# Mutating a nanobody against NADPH-dependent 7-cyano-7-deazaguanine reductase

The target is NADPH-dependent 7-cyano-7-deazaguanine reductase.

Target sequence: MPNTDVSSLSMLGQQTETAQSPEEAVLEKVPSNHAGTDYVVRFTAPEFTSLCPMTGQPDFAHIVIDYIPGEWLVESKSLKLFLHSFRNHGAFHEDCSIYIAKRIVELLDPRWLRIGAYWYPRGGIPIDVFWQTGKPPEGVWLPEQGVATYRGRG

Starting nanobody, numbered sequentially along the chain: DVQLVESGGGSVQAGGSLRLSCAASGRRINRYIMAWFRQAPGKEREFVVAIRVLFEKTSYADSVKGRFTISVDNAKDTVYLQMNSLKPEDTAVYYCAARPSDRSSPDSKVYWGLGTQVTVSS

Folding the sequences together gives this model.
């Protein structure tokens, strides 16, 4: 049986070293000074890289994340390191995209978040992955992500 | 802070079913690992089931696999434990617990409910 002791859950929250995998990566948050204001923060990772779980070759994506903060903002250096931890991580495009978004939601508990992940094809079907936490709040200007859907040669 | 209130405990004959609820307030549960533990008289508290809410990833103790199911109602910030095919050995106080899913969170405490009694008679 796995360890069922409650303390094992709390001990897993300790930061020890720079992570070499997404599961070990530490994302950090900082307080928002504008928690009562509905505004959109955008992060873009135009050169995101992970590994194909079937071939071990690199997969590339342009990732755009928009969120409306609650109490917390993501600390940008930790986000960079978190995204970098995927370079040796094998995952299907859909799983990787959703994992990234959900890790950020767990950290920040934002009022709203969406991800657009625009994967470059590897000689096959182009894949774009879109996800959001719910319907966006009314009255918030949500800029387009501005990334064209891959259309191949046509 | 998150506050947890369990309900749904009671008495049932062996082979019966019960559904426990754990209502959370103060924080949204989608950033938490939610868990059920139980403590029988004279025994140490033991793990029953956990769910990483946002990922819907579950882990069950071997003694309850196939009989117990955890589920979530995110709109109500409530976690359920459906307990089927109950055995006298399942008699215990059942506790709801919550811990932030992110390991780097400054508020990484484990929060506990007060517990709800489940009694399974032969």
């Amino acid at each position: 049986m796995p360890n069922t002791d409650v303390s094992s859950l709390s001990m897993l929250g300790q930061q020890t070293e720079t992570a070499q995998s997404p599961e070990e990566a530490v994302l950090e948050k900082v307080p928002s000074n504008h928690a009562g204001t509905d505004y959109v923060v955008r992060f873009t990772a135009p050169e995101f890289t992970s590994l194909c779980p079937m071939t071990g070759q690199p997969d590339f994506a342009h990732i755009v994340i928009d969120y409306i903060p609650g109490e917390w903002l993501v600390e940008s250096k930790s986000l960079k390191l978190f995204l970098h931890s995927f370079r040796n991580h094998g995952a299907f495009h859909e799983d990787c995209s959703i994992y990234i978004a959900k890790r950020i939601v767990e950290l920040l508990d934002p009022r709203w978040l969406r991800i657009g992940a625009y994967w470059y094809p590897r000689g096959g079907i182009p894949i774009d992955v879109f996800w959001q936490t719910g319907k966006p709040p009314e009255g918030v200007w949500l800029p387009e992500q501005g990334v064209a859907t891959y259309r191949g040669r046509g | 802070d998150v506050q947890l209130v369990e309900s749904g405990g009671g008495s049932v004959q062996a082979g019966g079913s019960l559904r426990l609820s754990c209502a959370a307030s103060g924080r949204r549960i989608n950033r938490y690992i939610m868990a059920w533990f139980r403590q029988a008289p004279g025994k140490e508290r033991e793990f029953v089931v956990a769910i990483r809410v946002l990922f819907e990833k579950t882990s069950y103790a071997d003694s309850v696999k196939g009989r117990f199911t955890i589920s979530v109602d995110n709109a109500k910030d409530t976690v359920y434990l459906q307990m089927n095919s109950l055995k006298p050995e399942d008699t215990a106080v059942y506790y709801c617990a919550a811990r932030p899913s992110d390991r780097s969170s400054p508020d990484s405490k484990v929060y506990w409910g007060l517990g709800t009694q489940v009694t399974v008679s032969s």

Every structure and effect on binding described here comes from computation, not experiment.

## R52I/F55Y/V110F

With R52I/F55Y/V110F, the nanobody likely ranks far below its parent, the starting design, as a binder. In the parent's CDR2, Arg52 forms a salt bridge with target Glu106, and Phe55 packs against the target helix at Tyr99, Lys102, Arg103 and Glu106. Val110 in CDR3 makes no steady contact. Isoleucine cannot keep the salt bridge, but the mutant has no reliable pose from which to judge each change.

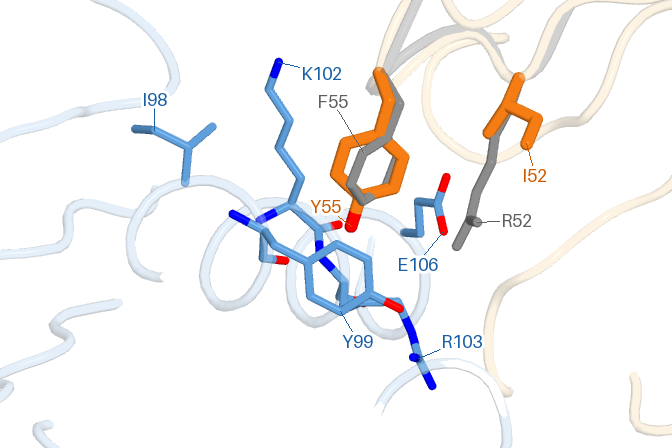
F55Y and R52I overlaid on the parent's pose near target Tyr99, Lys102, Arg103 and Glu106, with old side chains gray, new ones orange and target residues blue. In every panel, a dashed line is a polar contact in that particular model; the text goes by what most predictions agree on, which may be fewer bonds.

## R52S/F55I/S104F

If R52S/F55I/S104F is introduced, the parent is predicted to remain much the better binder. CDR2 gives up both its salt-bridging arginine and its aromatic ring, while phenylalanine replaces a CDR3 serine that hydrogen-bonds to the backbone of target Leu27. Any of these could matter, and the model finds no convincing placement.

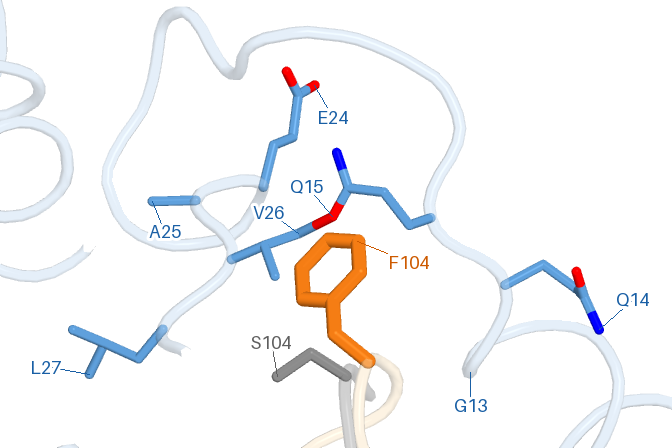
S104F overlaid on the parent's pose near target Glu24, Val26 and Leu27.

## L54Y/F55K/S101E

Carrying L54Y/F55K/S101E, the modelled complex appears far less stable than the parent's. Leu54 ordinarily packs against target Lys102, Val105 and Glu106, and Ser101 in CDR3 hydrogen-bonds to that glutamate. The mutant's pose is uncertain, but repulsion is plausible: Lys55 would face target Lys102 and Arg103, and Glu101 would face target Glu106.

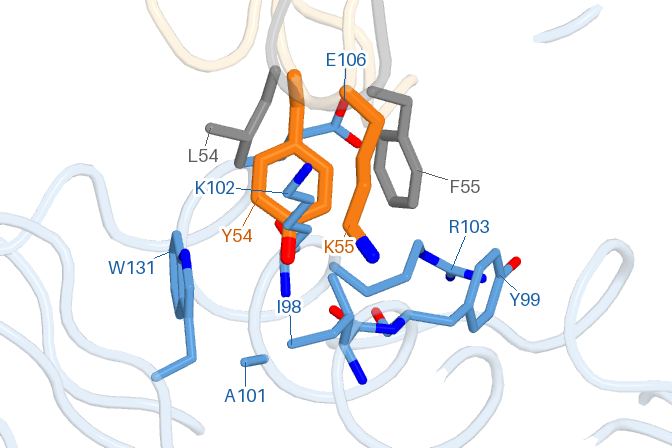
F55K and L54Y overlaid on the parent's pose near target Tyr99, Lys102, Arg103 and Glu106.

## F55Y/R103K

With F55Y/R103K, predicted binding falls far below the parent's, which again stays in place. Both mutations are conservative, yet no dependable pose emerges. Tyrosine adds a hydroxyl that may not fit against the target helix, and lysine may not reproduce the hydrogen bond from nanobody Arg103 to the backbone of target Glu23.

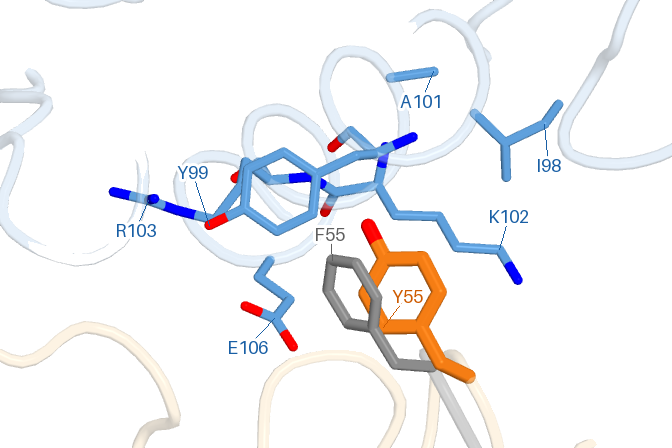
F55Y overlaid on the parent's pose near target Tyr99, Lys102, Arg103 and Glu106.

## N30W/P106G

If N30W/P106G is made, the parent is expected to be outperformed, and this mutant becomes the new parent. Asn30 in CDR1 only grazes target Glu106, whereas Trp30 packs on target Val105 and Thr133 and hydrogen-bonds to Asp109. A broad ring with a hydrogen-bond donor suits this mixed surface. Nanobody position 106 makes no steady contact either way, although glycine may loosen CDR3. The pose shifts, and Phe55 leaves target Arg103.

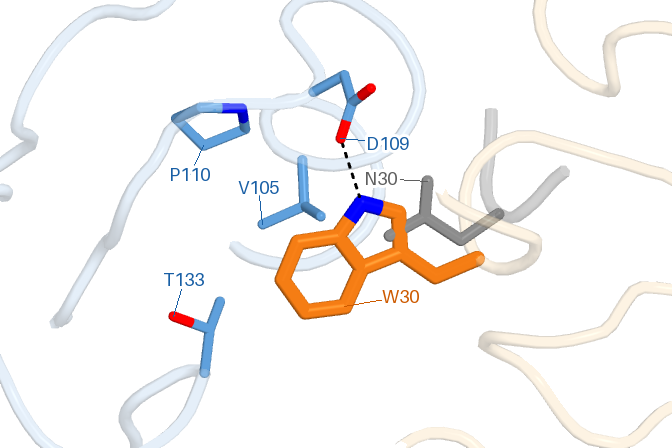
N30W beside target Val105, Asp109 and Thr133.

## L54I/S101G

Carrying L54I/S101G, the predicted complex appears more stable than the parent's, and both mutations are kept. Ile54 still packs on target Lys102 and Glu106, but lacks leucine's Val105 contact and backbone hydrogen bond to Lys102. Gly101 gives up serine's hydrogen bond to target Glu106. As the pose shifts, Phe55 trades target Glu106 for Arg103. These mostly lost contacts do not explain the gain.

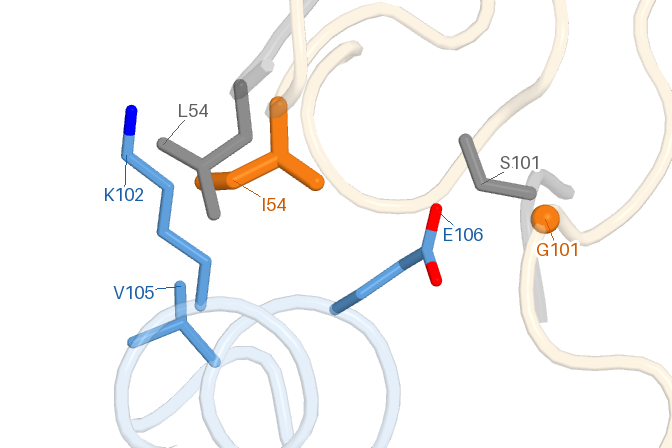
L54I and S101G beside target Lys102, Val105 and Glu106.

## S108K

With S108K, the nanobody likely ranks above the parent as a binder, and the lysine is carried forward. Neither residue at this CDR3 position steadily touches the target, so the effect is probably indirect. In the shifted pose, nanobody Arg103 forms a backbone-to-backbone hydrogen bond with target Leu27, Ser104 packs on target Glu28, and Ser105 gains a backbone hydrogen bond to that glutamate.

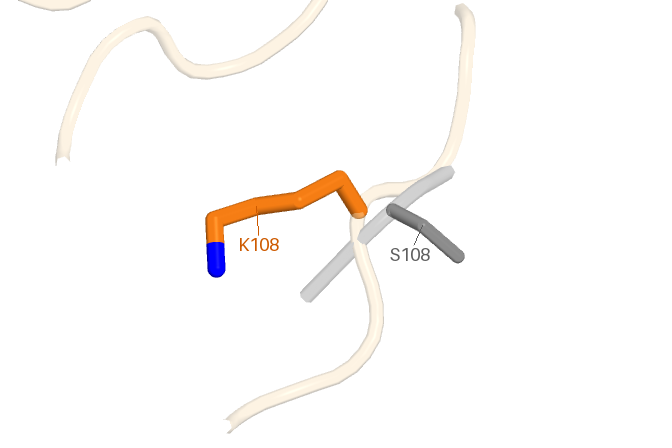
S108K, with the parent overlaid on the new pose and no target residue close enough to draw.

## G101P/S105D

If G101P/S105D is adopted, the parent is predicted to bind far better, so it is retained. Pro101 packs on target Glu106, and Asp105 exchanges serine's hydrogen bonds with target Glu28 for a salt bridge to Lys29. However, nanobody Asp102 loses target Glu106 and Leu107, and nanobody Arg103 releases the target's Glu23 backbone. Proline's rigidity, or an acid close to Glu28, may disturb the loop.

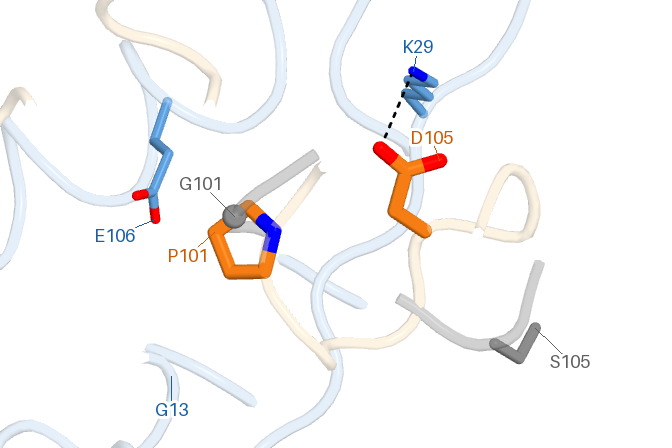
S105D and G101P near target Gly13, Lys29 and Glu106, with the parent overlaid on the new pose.

## R28N/R99W

Carrying R28N/R99W, the modelled complex appears less stable than the parent's, and the pair is dropped. Asn28 in CDR1 still packs and hydrogen-bonds with target Asp109, but lacks arginine's complementary charge. Trp99 in CDR3, like the arginine before it, makes no steady contact. Nanobody Arg103 loses target Glu23, Glu24 and Leu27, which may outweigh new contacts from Ile54 and Ser104.

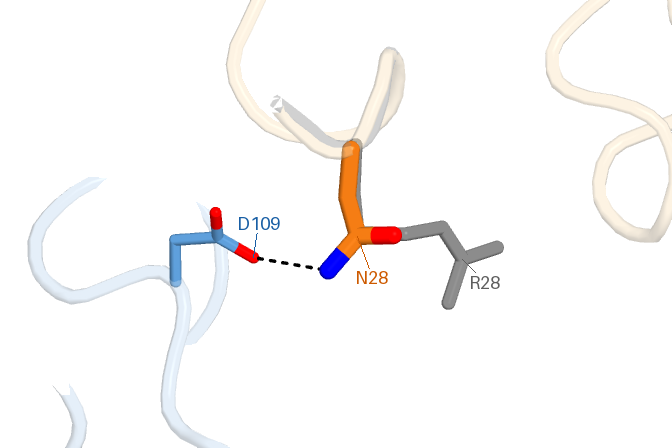
R28N beside target Asp109.

## R31Q/P100R/K109R

With R31Q/P100R/K109R, the nanobody is predicted to rank above the parent, which it replaces. In CDR1, Gln31 removes a positive charge near target Lys29, hydrogen-bonds to the backbone of Glu106 and Leu107, and packs on Asp109. In CDR3, Arg100 also bonds to the target's Leu107 backbone, where proline made no steady contact. Position 109 stays out of contact, and framework Phe37 gains target Ser8.

Because Arg100 itself lies near target Lys29, charge relief is an incomplete explanation. Supplying donors to backbone carbonyls at the end of the target helix is a more plausible one.

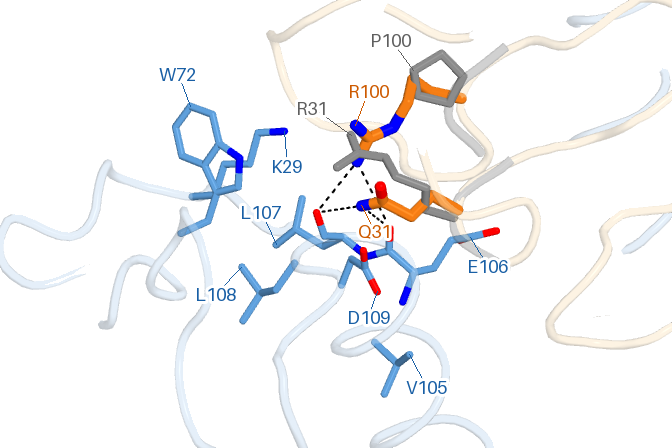
R31Q and P100R beside target Lys29, Glu106, Leu107 and Asp109.

## M34V/V53A/K57E

If M34V/V53A/K57E goes ahead, the parent is expected to be roughly matched, and it stays unchanged. Positions 34 in CDR1 and 53 in CDR2 make no steady target contact before or after. Glu57 loses only lysine's glancing touch on target Thr16, and nanobody Arg103 slips off target Glu24. These peripheral positions seem tolerant, even of a charge reversal.

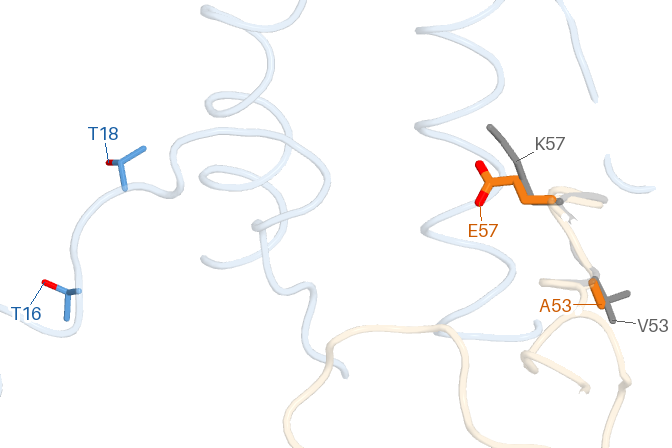
K57E and V53A near target Thr16 and Thr18.

## M34V/R99K

Carrying M34V/R99K, the predicted complex appears about as stable as the parent's, and neither mutation is kept. Nanobody Arg99 now packs on target Leu9, a contact that lysine does not maintain, while Val34 again makes none. The Leu9 contact thus seems dispensable, at least when a long, positive side chain remains.

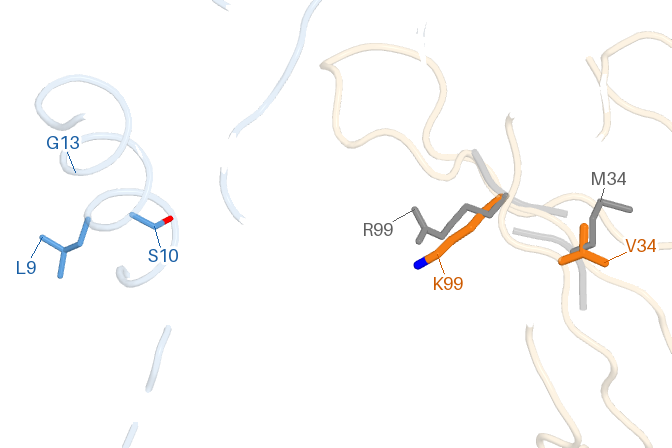
R99K and M34V near target Leu9, Ser10 and Gly13.

## F55E/D102F/V110M

With F55E/D102F/V110M, the nanobody likely ranks far below the parent as a binder. All three replaced residues provide packing: Phe55 on target Tyr99, Lys102 and Arg103, Asp102 on target Leu107, and Val110 on target Val6 and Leu9. Glutamate might seem suited to the basic residues around position 55, but it sacrifices the ring, and the mutant cannot be placed with confidence.

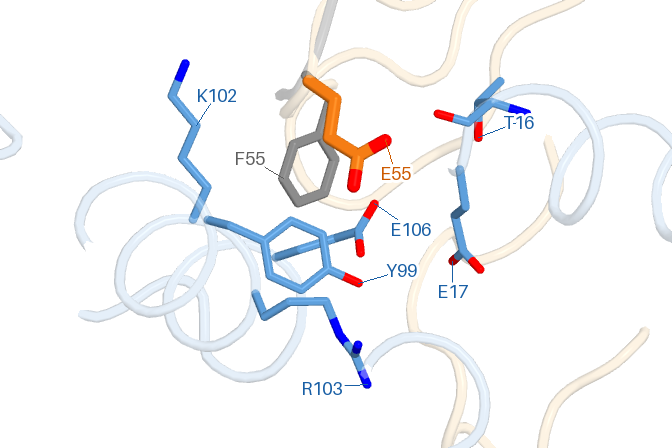
F55E overlaid on the parent's pose near target Tyr99, Lys102, Arg103 and Glu106.

## R52L/R99L

If R52L/R99L is introduced, the parent is predicted to remain by far the better binder. Its Arg52 now packs on target Thr16 and Glu17 and forms salt bridges with both Glu17 and Glu106. Leucine can neutralize neither acid. With no reliable pose, this loss is a likelier cause than the change at nanobody position 99, though the two are not separated.

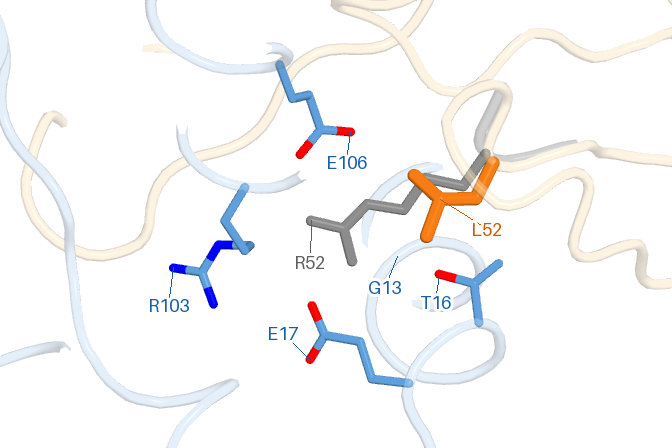
R52L overlaid on the parent's pose near target Thr16, Glu17, Arg103 and Glu106.

## R99N/D102E/V110I

Carrying R99N/D102E/V110I, the modelled complex appears far less stable, and the parent stands. The longer Glu102 gains a salt bridge to target Arg103 and hydrogen bonds with Leu27 and Glu106, but brings its charge close to the latter. Asn99 and Ile110 both lose target Leu9, and Ile110 also loses Val6. Phe37 leaves target Ser8, and Arg100 releases the target's Leu107 backbone. The added polar contacts apparently cannot offset these losses.

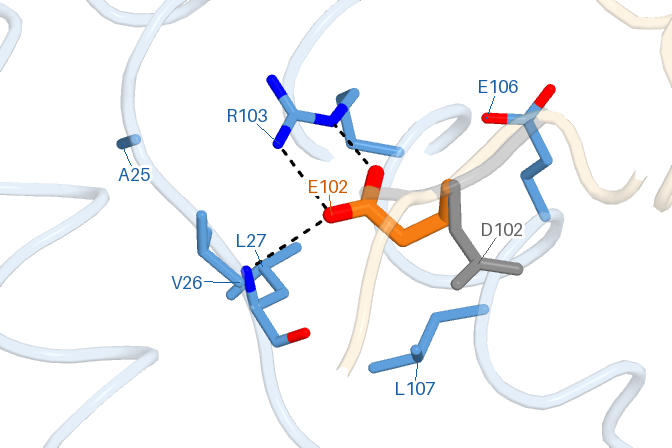
D102E beside target Leu27, Arg103, Glu106 and Leu107.

## R52N/S105L

With R52N/S105L, predicted binding ranks far below the parent's, and the mutant is discarded. The short, neutral Asn52 only brushes target Thr16 and Glu106, forfeiting both salt bridges. Leu105 loses serine's hydrogen bonds to target Glu28, and nanobody Arg103 leaves target Glu24. Two polar anchors disappear together, so either may be responsible.

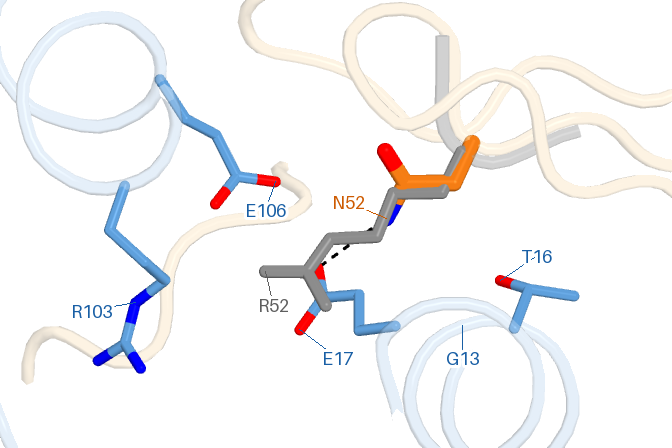
R52N near target Thr16, Glu17, Arg103 and Glu106.

## What the target asks of a binder

The best design combines N30W/P106G, L54I/S101G, S108K and R31Q/P100R/K109R. It is predicted to bind far better than the starting nanobody, with a confidently modelled interface.

Final sequence: DVQLVESGGGSVQAGGSLRLSCAASGRRIWQYIMAWFRQAPGKEREFVVAIRVIFEKTSYADSVKGRFTISVDNAKDTVYLQMNSLKPEDTAVYYCAARRGDRSSGDKRVYWGLGTQVTVSS

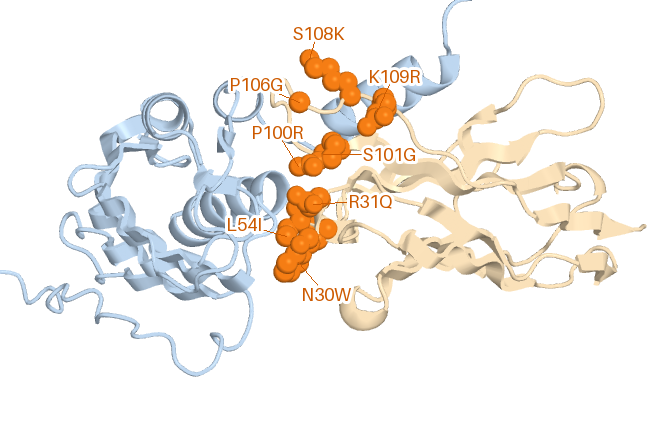
The final complex, with the target pale blue, the nanobody pale orange and side chains that differ from the start as orange spheres.

The predictions favor a binder anchored along the target helix from Tyr99 to Leu107. In CDR2, this means Arg52 between target Glu17 and Glu106, aliphatic packing at position 54, and Phe55 against target Tyr99, Lys102 and Arg103. Every mutant replacing Arg52 or Phe55 is predicted to bind far worse, although each carries other mutations too.

At the helix end, the models favor a large aromatic at nanobody position 30, over target Val105 and Thr133, and hydrogen-bond donors at 31 and 100 for the target backbone. In CDR3, they favor glycine at 101, Arg103 against target Glu23 and Glu24, and a small polar Ser105 at target Glu28. Nanobody Val110 and Phe37 cover the N-terminal helix around target Leu9. Only Lys108 shows a predicted benefit in isolation, apparently by an indirect route.

The predictions argue against neutral replacements for nanobody Arg52 or Arg99, even a tyrosine at 55, acids at 101 or 105, and larger side chains at 102 or 110, though all were tried only in combination. New contacts offer little when they come at the cost of established ones.